# Side-chain preferences at the interface between a minibinder and Natterin-4

## The starting design and its pose

The starting design was a helical minibinder of 91 residues, modelled against a patch of strands and loops on Natterin-4 from Zophobas morio. The target sequence may represent a single domain of that protein.

Target sequence: MAHHSSFDWVNSCVTDGKVPPMAIQMGVDAQGHANFIGRAHFNGELAPVHVVPAKRAAYVANYGKEHRVDSYQVLCATNLHWVPSHGGHVPPGAVQAGHNKDGAPLYVGRAFHAGSWIIGKIHPKFGVCLIPAHGKEVTVSNYEALVSNS

Starting design: MSARFNKVVAESSKLLKGMPKEVLKDPEAVMGAFYKIAKKELSSKDERKSLLRVMGMVAAIAAMEKAPEEENEKIQKRYFAARDKYLKLLD

Folding the sequences together gives this model.
């Protein structure tokens, strides 16, 4: 059997306090809480979400602010990997979470910030990656893109 | 990105934090200042463009924080238009 990437977006919400089977754990935060990759509709976007089940919380970055979301989809997958990137670029096979208000694609990214890896949106049209952190939408030029092997 | 680039981003962000609302209302002037900083402080075209992309987003956010929320899309469009003008000058 050939090894290949597969993934699915599975509905979830903060009241579960847990994630679906096969959810990819992105890492742990500075407090030891496991974190996961999500996406949610917010303010006309379908955007990556940073999911922390132990806190019963999930966060999205939008227009300069960090926002909580209560309902989202969690990424359940096998054989994905992280690839360093910058400047809004994504490598071939990058996982698209959704789109911005204007229909431009948004990809799953992560960046190391204040001691934690945080899930955010890679925005090729804007040439940056944007992560939710400490009440703010933080702009980063260097990030890792999530990539599938197909 | 180099250590030099990271230092220039940090210094540019500090300069932006000191800008009053009246200055932030002029995206062409703000992005022009960052264009001059990029040309002066960075030698790589890729790093110069990256500075303008980052600072364009950060400046737009700073301006939106000092304006009514309903103006957010307009402010962002104006900043990205100014940024893109200066990005072309780096080509």
């Amino acid at each position: 059997m050939a090894h290949h990437s597969s993934f699915d977006w599975v509905n979830s919400c903060v009241t579960d306090g847990k994630v679906p089977p096969m959810a990819i754990q992105m890492g742990v935060d500075a407090q030891g809480h496991a974190n996961f990759i999500g996406r949610a509709h917010f303010n006309g976007e379908l955007a990556p979400v940073h999911v922390v089940p132990a806190k019963r919380a999930a966060y999205v970055a939008n227009y300069g602010k960090e926002h909580r979301v209560d309902s989202y989809q969690v990424l359940c997958a096998t054989n994905l990997h992280w690839v360093p990137s910058h400047g809004g670029h994504v490598p071939p096979g990058a996982v698209q979470a959704g789109h911005n208000k204007d229909g431009a694609p948004l990809y799953v990214g992560r960046a190391f910030h204040a001691g934690s890896w945080i899930i955010g949106k890679i925005h090729p049209k804007f040439g940056v990656c944007l992560i939710p952190a400490h009440g703010k939408e933080v702009t980063v030029s260097n990030y890792e893109a999530l990539v599938s092997n197909s | 990105m180099s250590a030099r680039f990271n230092k220039v981003v940090a210094e540019s962000s500090k300069l932006l934090k000191g800008m009053p609302k009246e200055v932030l209302k002029d995206p062409e002037a703000v992005m022009g200042a960052f264009y001059k900083i990029a040309k002066k402080e960075l030698s790589s075209k890729d790093e110069r463009k990256s500075l303008l992309r980052v600072m364009g987003m950060v400046a737009a956010i700073a301006a939106m924080e000092k304006a009514p929320e309903e103006e957010n899309e307009k402010i962002q469009k104006r900043y990205f238009a100014a940024r893109d003008k200066y990005l072309k000058l780096l080509d």

Binder helices 4 and 5 supplied most of the interface. Along helix 4, Arg53, Val54, Met57, Val58 and Ile61 lay across a target surface that included Gly127, Leu130, Thr139 and Ser141. Binder Met57, Gln76, Phe80 and Arg83 gathered around target Phe126, while binder Met64, Asn72 and Glu73 met target Tyr63. Salt bridges joined binder Glu65 and Glu73 to target Lys136 and Lys101, respectively.

Each mutant of the binder was made from, and compared with, the best design so far, termed the reference. All structures and effects came from computational prediction and scoring of the interface, and none was confirmed by experiment.

## Helix 5 and the target loop at Phe126

The first mutant, Q76Y/F80W, enlarged two helix 5 residues that rested on target Phe126. Predicted affinity fell, and the binder could not be placed reliably. Crowding was a possible cause, but neither substitution was tested alone.

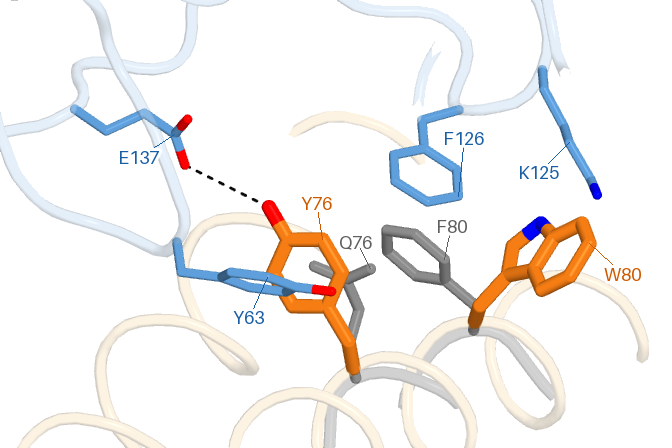
Q76Y/F80W near target Tyr63, Lys125, Phe126 and Glu137, with old side chains in gray, new ones in orange and target residues in blue. Here and below, any dashes link polar atoms that lie close in one sampled model; the description keeps to bonds found in a majority of the models.

F80M exchanged the ring lying against target Phe126 for a flexible thioether chain. Predicted affinity rose sharply, and this mutant became the reference. Met80 kept the same partner, which suggested that it conformed to the target ring better than phenylalanine had.

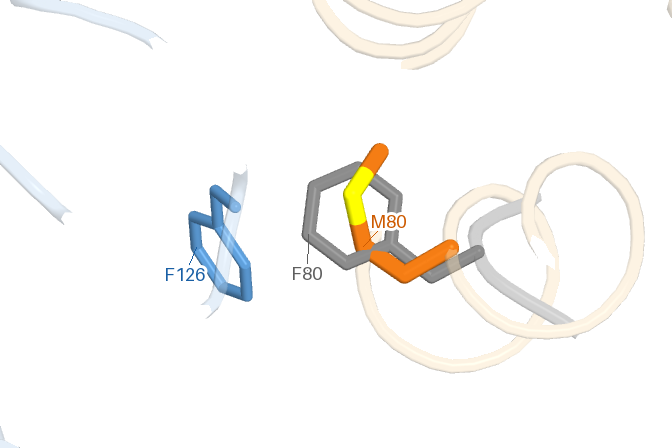
F80M beside target Phe126.

E73I/M80W replaced that methionine together with Glu73, which paired with target Lys101 close to the like-charged Asp102. The mutant underperformed greatly in silico and yielded no dependable pose. Loss of the salt bridge may have contributed, although tryptophan at position 80 had now twice accompanied an uncertain complex.

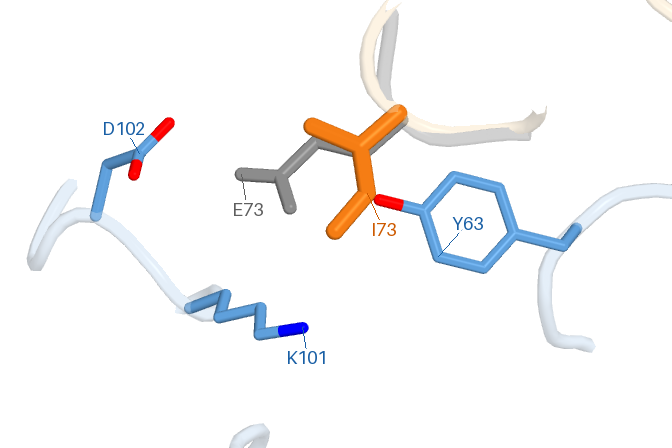
E73I, overlaid on the earlier pose, with target Tyr63, Lys101 and Asp102.

On helix 4, R48Q/R53Y removed two arginines: Arg48 had no stable partner, whereas Arg53 lay against target Gly87 and Gly127. The predicted effect was strongly negative, and the binding mode was unresolved. Glycines leave the backbone exposed, and such a surface may accommodate a pliable chain more readily than a rigid ring.

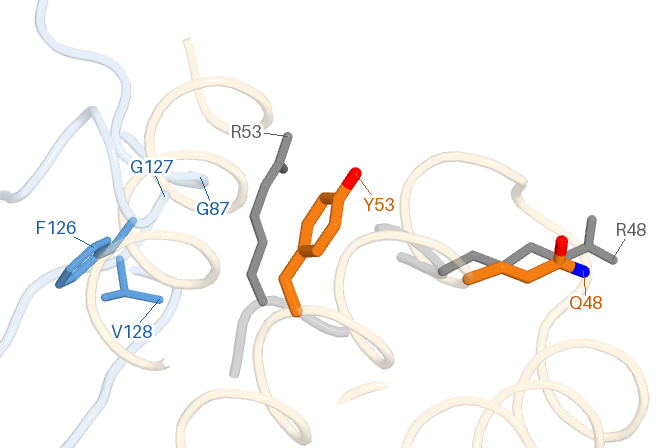
R48Q/R53Y, overlaid on the earlier pose, with target Gly87, Phe126, Gly127 and Val128.

R83E reversed the charge of a helix 5 residue that leaned on target Phe126 and hydrogen-bonded to its backbone. Predicted affinity was much lower. The binder adopted a different pose, with Glu83 touching and hydrogen-bonding to target Tyr63. Glutamate cannot donate a hydrogen bond to a backbone carbonyl, so the substitution probably removed an anchor of the original arrangement.

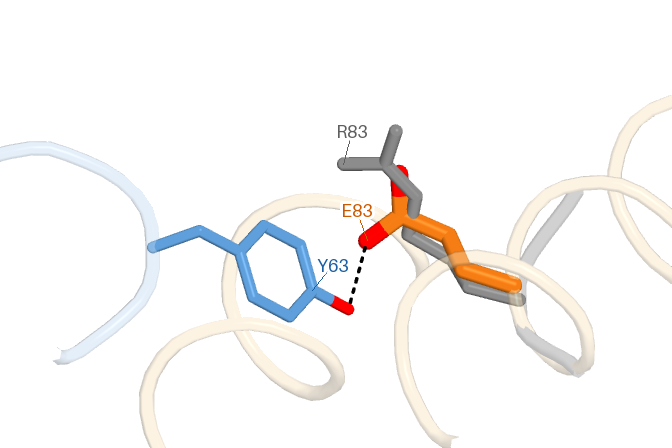
R83E beside target Tyr63, with the old binder overlaid on the mutant's pose.

## Helix 4, the amino terminus and the target strands

P20E/D46E altered a loop proline without lasting target contacts and a helix 4 aspartate hydrogen-bonded to target His86. The mutant was superior by the score, and both substitutions were carried forward. Glu46 now rested against the histidine without that hydrogen bond. Its longer reach may have helped, but the contacts did not clearly explain the gain.

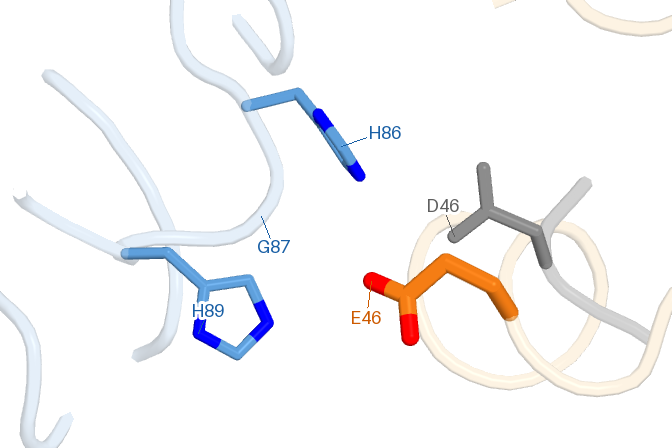
D46E with target His86, Gly87 and His89.

F5V/I61L/N72K changed residues on helices 1, 4 and 5 that touched target Ser141, Gly64 and Tyr63, respectively. Predicted affinity fell steeply. No credible pose emerged, and the loss could not be assigned among the smaller side chain, the altered branching and the added charge.

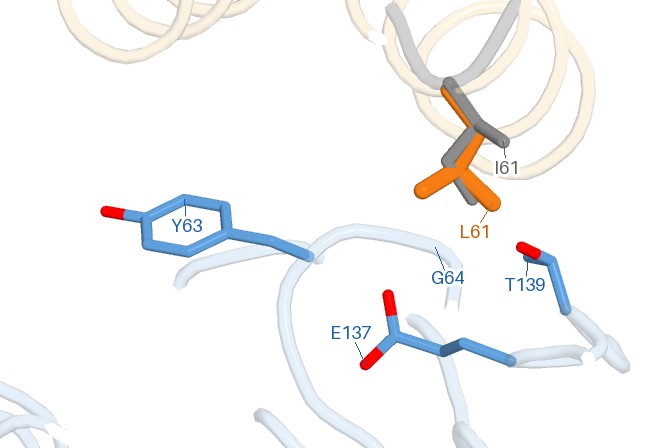
I61L, overlaid on the earlier pose, with target Tyr63, Gly64, Glu137 and Thr139.

M57H/R83V replaced Met57, nestled among target Phe126, Val128, Leu130 and Thr139, and Arg83, which bonded to the backbone of target Lys125 and Phe126. This mutant proved far inferior by the score. His57 retained target Leu130 and Thr139 and hydrogen-bonded to Glu137, while binder Ile61 gained target Tyr63. However, Val83 held no persistent contact, and neither new residue reached target Phe126, a loss that probably outweighed the additions.

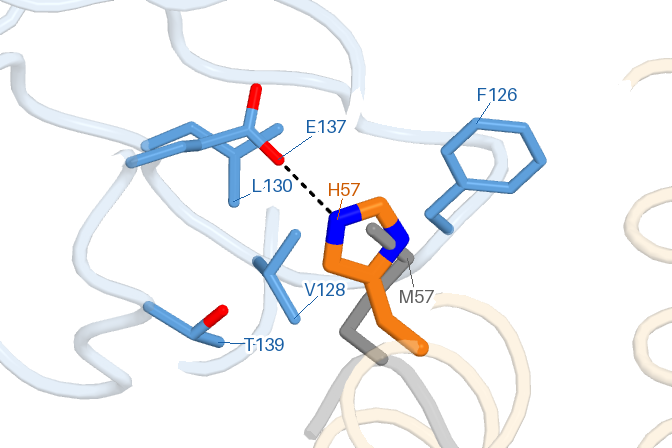
M57H among target Phe126, Val128, Leu130, Glu137 and Thr139.

M57N changed only the methionine in that largely nonpolar patch. Its predicted effect was also strongly negative. Asn57 touched and hydrogen-bonded to target Thr139 but lost the other partners, implying that a short polar group could not replace hydrophobic coverage here.

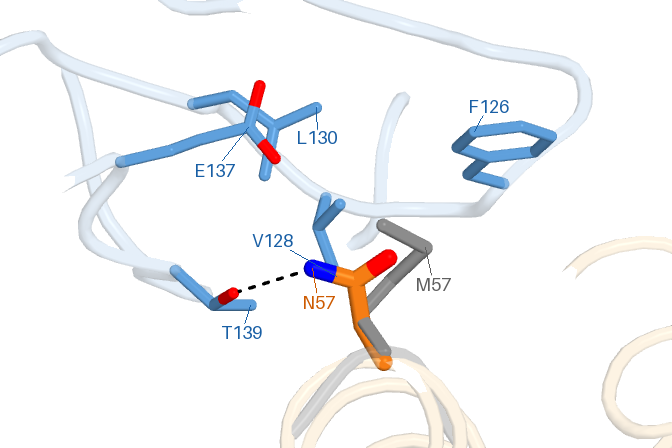
M57N among target Phe126, Val128, Leu130, Glu137 and Thr139.

M1N altered the terminal residue, which lay on target His86 and Asn142 and made a backbone hydrogen bond to the latter. Predicted affinity was essentially unchanged, and the reference kept Met1. Asn1 had no regular partner, so these terminal contacts appeared dispensable.

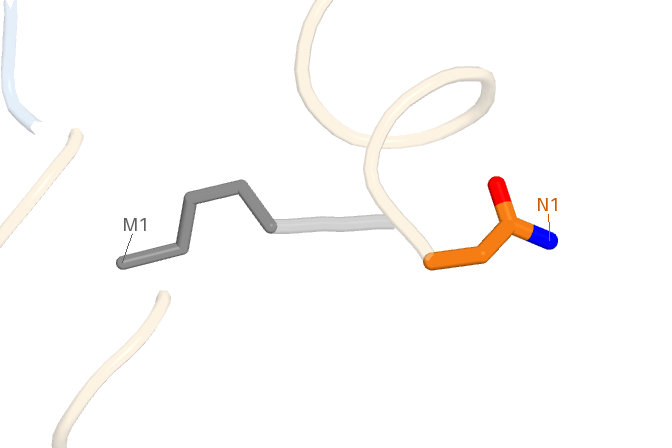
M1N, with the old binder overlaid on the mutant's pose and no target residue near enough to draw.

K17E/A33E/R53Y introduced glutamates at two positions lacking stable contacts, on helices 1 and 3, and replaced the arginine on target Gly127. Predicted affinity was far lower, with no trustworthy placement of the binder. The recurrence of Tyr53 cast suspicion on it, although the added negative charge could also have mattered.

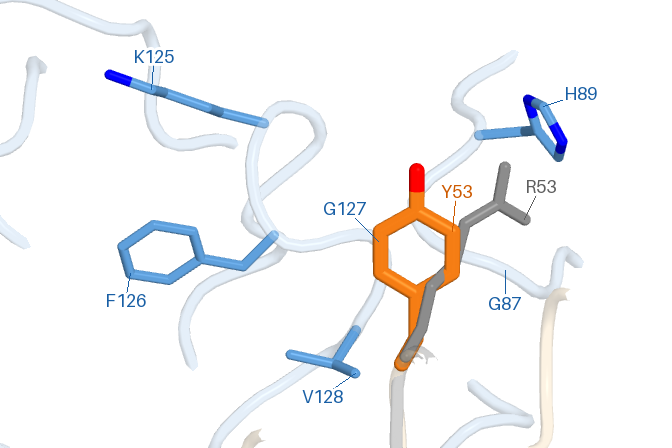
R53Y, overlaid on the earlier pose, with target Gly87, His89 and Lys125 to Val128.

V54A shortened a helix 4 side chain that touched target Ser141. The mutant performed comparably in silico and was not adopted. Ala54 only grazed target Val128, Thr139 and Ser141, while binder Val58 settled onto Thr139, perhaps in compensation.

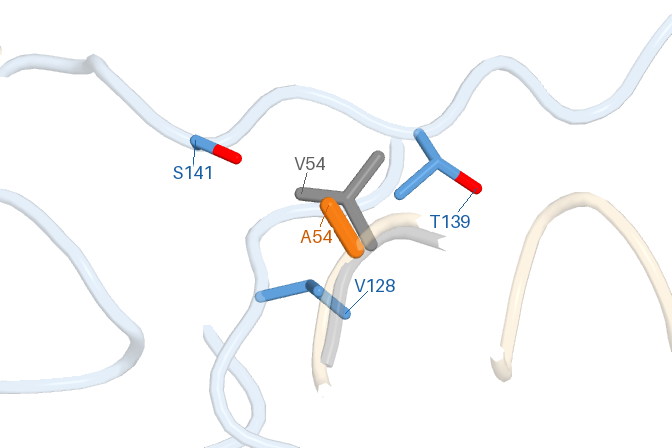
V54A with target Val128, Thr139 and Ser141.

M31V/I61Q changed a helix 3 methionine with no consistent partner and the isoleucine lying on target Gly64. Predicted affinity rose, and both substitutions entered the reference. Val31 remained unengaged, whereas Gln61 kept the glycine contact and hydrogen-bonded to target Thr139 and to both the backbone and side chain of Glu137. An amide can both donate and accept such bonds, making Gln61 the likelier contributor, though it was not tested alone. Binder Met57 meanwhile lost target Val128 and Leu130, suggesting that those contacts were not essential.

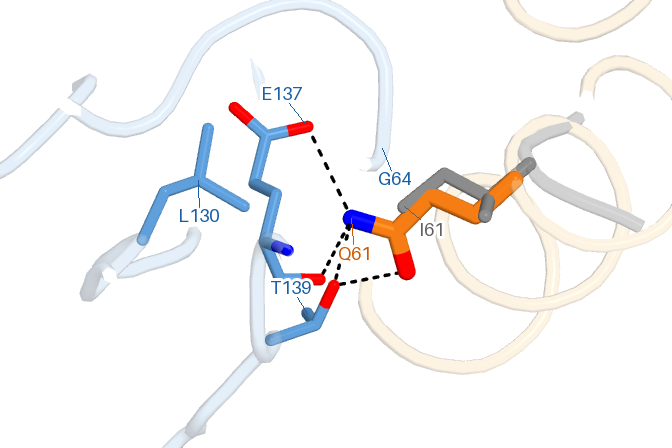
I61Q with target Gly64, Leu130, Glu137 and Thr139.

R53T/V54H replaced the neighbours that met target Gly127 and Ser141. The mutant underperformed severely in silico, and its orientation was uncertain. Threonine may have lacked the necessary reach or charge, or histidine may have crowded a site that had accepted valine and alanine.

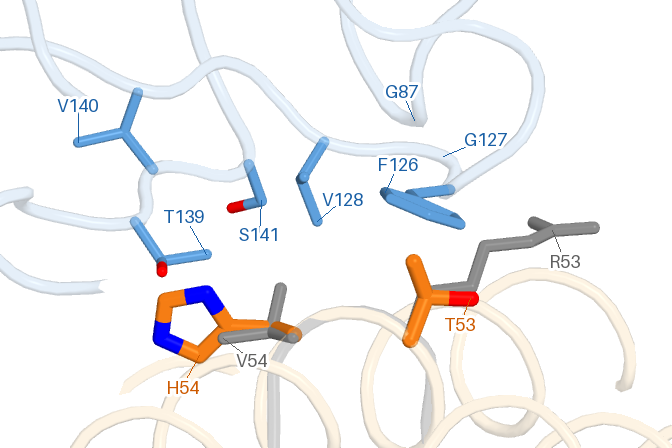
R53T/V54H, overlaid on the earlier pose, with target residues including Gly127, Val128, Thr139 and Ser141.

## The flanks at target Tyr63, His86 and the lysines

R53K/V58Q/N72Y changed Arg53 on target Gly127, Val58, which by then only brushed target Thr139, and Asn72 on target Tyr63. The predicted effect was positive, and all three substitutions were retained. Each new residue kept its predecessor's contact, while binder Met1 and Phe5 regained target Asn142 and Ser141, respectively. Lysine preserved a long cationic chain and Tyr72 plausibly offered broader aromatic packing, but their contributions could not be separated.

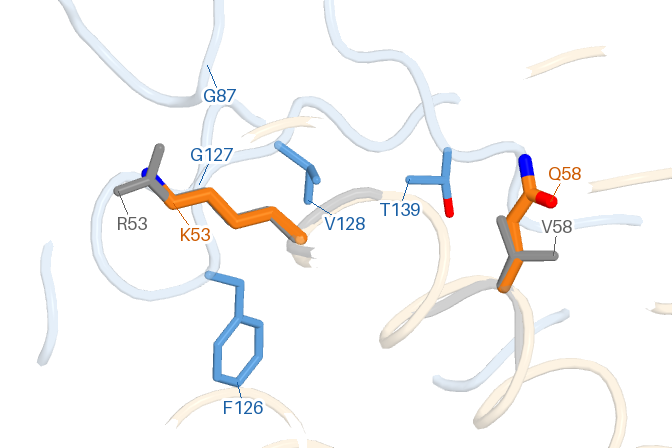
R53K/V58Q with target Gly87, Phe126, Gly127, Val128 and Thr139.

E46M/E69W placed hydrophobic residues at Glu46, which now both touched and hydrogen-bonded to target His86, and at Glu69, a helix 5 residue without a settled partner. Predicted affinity fell markedly, and no reliable complex was obtained. Removal of the polar interaction with the histidine was one plausible cause, and the bulk of tryptophan another.

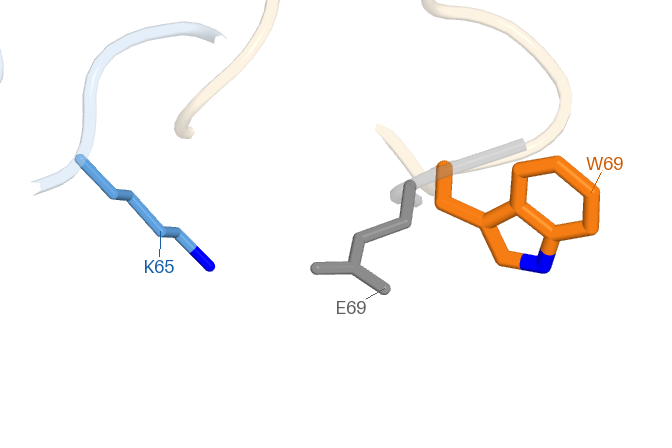
E69W, overlaid on the earlier pose, near target Lys65.

E65F/E73Q neutralised the glutamates paired with target Lys136 and Lys101. By the score, the mutant was greatly inferior. Phe65 found no lasting partner, and Gln73 merely skimmed target Tyr63, Lys101 and Asp102. Losing both salt bridges apparently cost more than was recovered by easing repulsion from that aspartate.

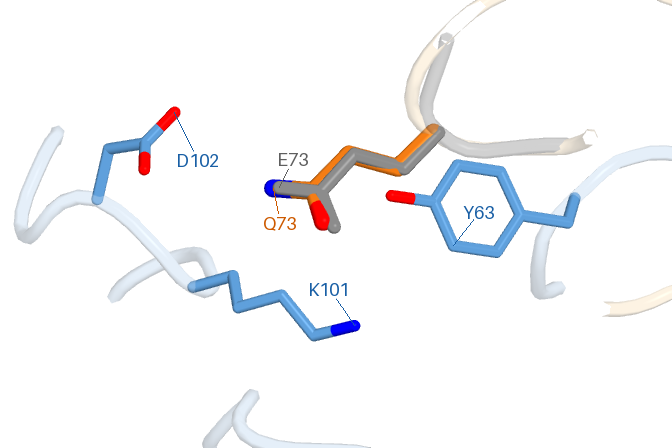
E73Q with target Tyr63, Lys101 and Asp102.

## The interface as a whole

The best design overall was the reference established by R53K/V58Q/N72Y, which carried P20E/M31V/D46E/R53K/V58Q/I61Q/N72Y/F80M relative to the start. It far outperformed the starting design in silico, and its interface was predicted with confidence.

Final design: MSARFNKVVAESSKLLKGMEKEVLKDPEAVVGAFYKIAKKELSSKEERKSLLKVMGMQAAQAAMEKAPEEEYEKIQKRYMAARDKYLKLLD

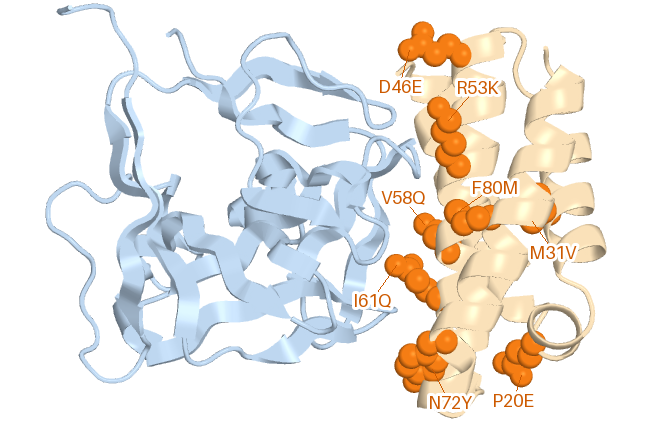
The final complex, with the target in pale blue, the binder in pale orange and side chains that differ from the start as orange spheres.

The predictions favored a binder that enclosed target Phe126 with flexible, nonpolar methionines at positions 57 and 80 and held the backbone of that loop with Arg83. Single substitutions supported each of these choices. Less direct evidence, from combined substitutions, favored a long cationic residue at position 53 against target Gly127, glutamine at 61 beside target Glu137 and Thr139, and tyrosine at 72 against target Tyr63. It also pointed to glutamates at binder positions 46, 65 and 73, facing target His86, Lys136 and Lys101, respectively.

Binder positions 1 and 54 tolerated asparagine and alanine, respectively. The changes most clearly disfavored were a short polar residue at 57 and charge reversal at 83. The predictions also argued, with less certainty about the individual cause, against tryptophan at 80, tyrosine at 53 and removal of the glutamates that flanked the hydrophobic centre.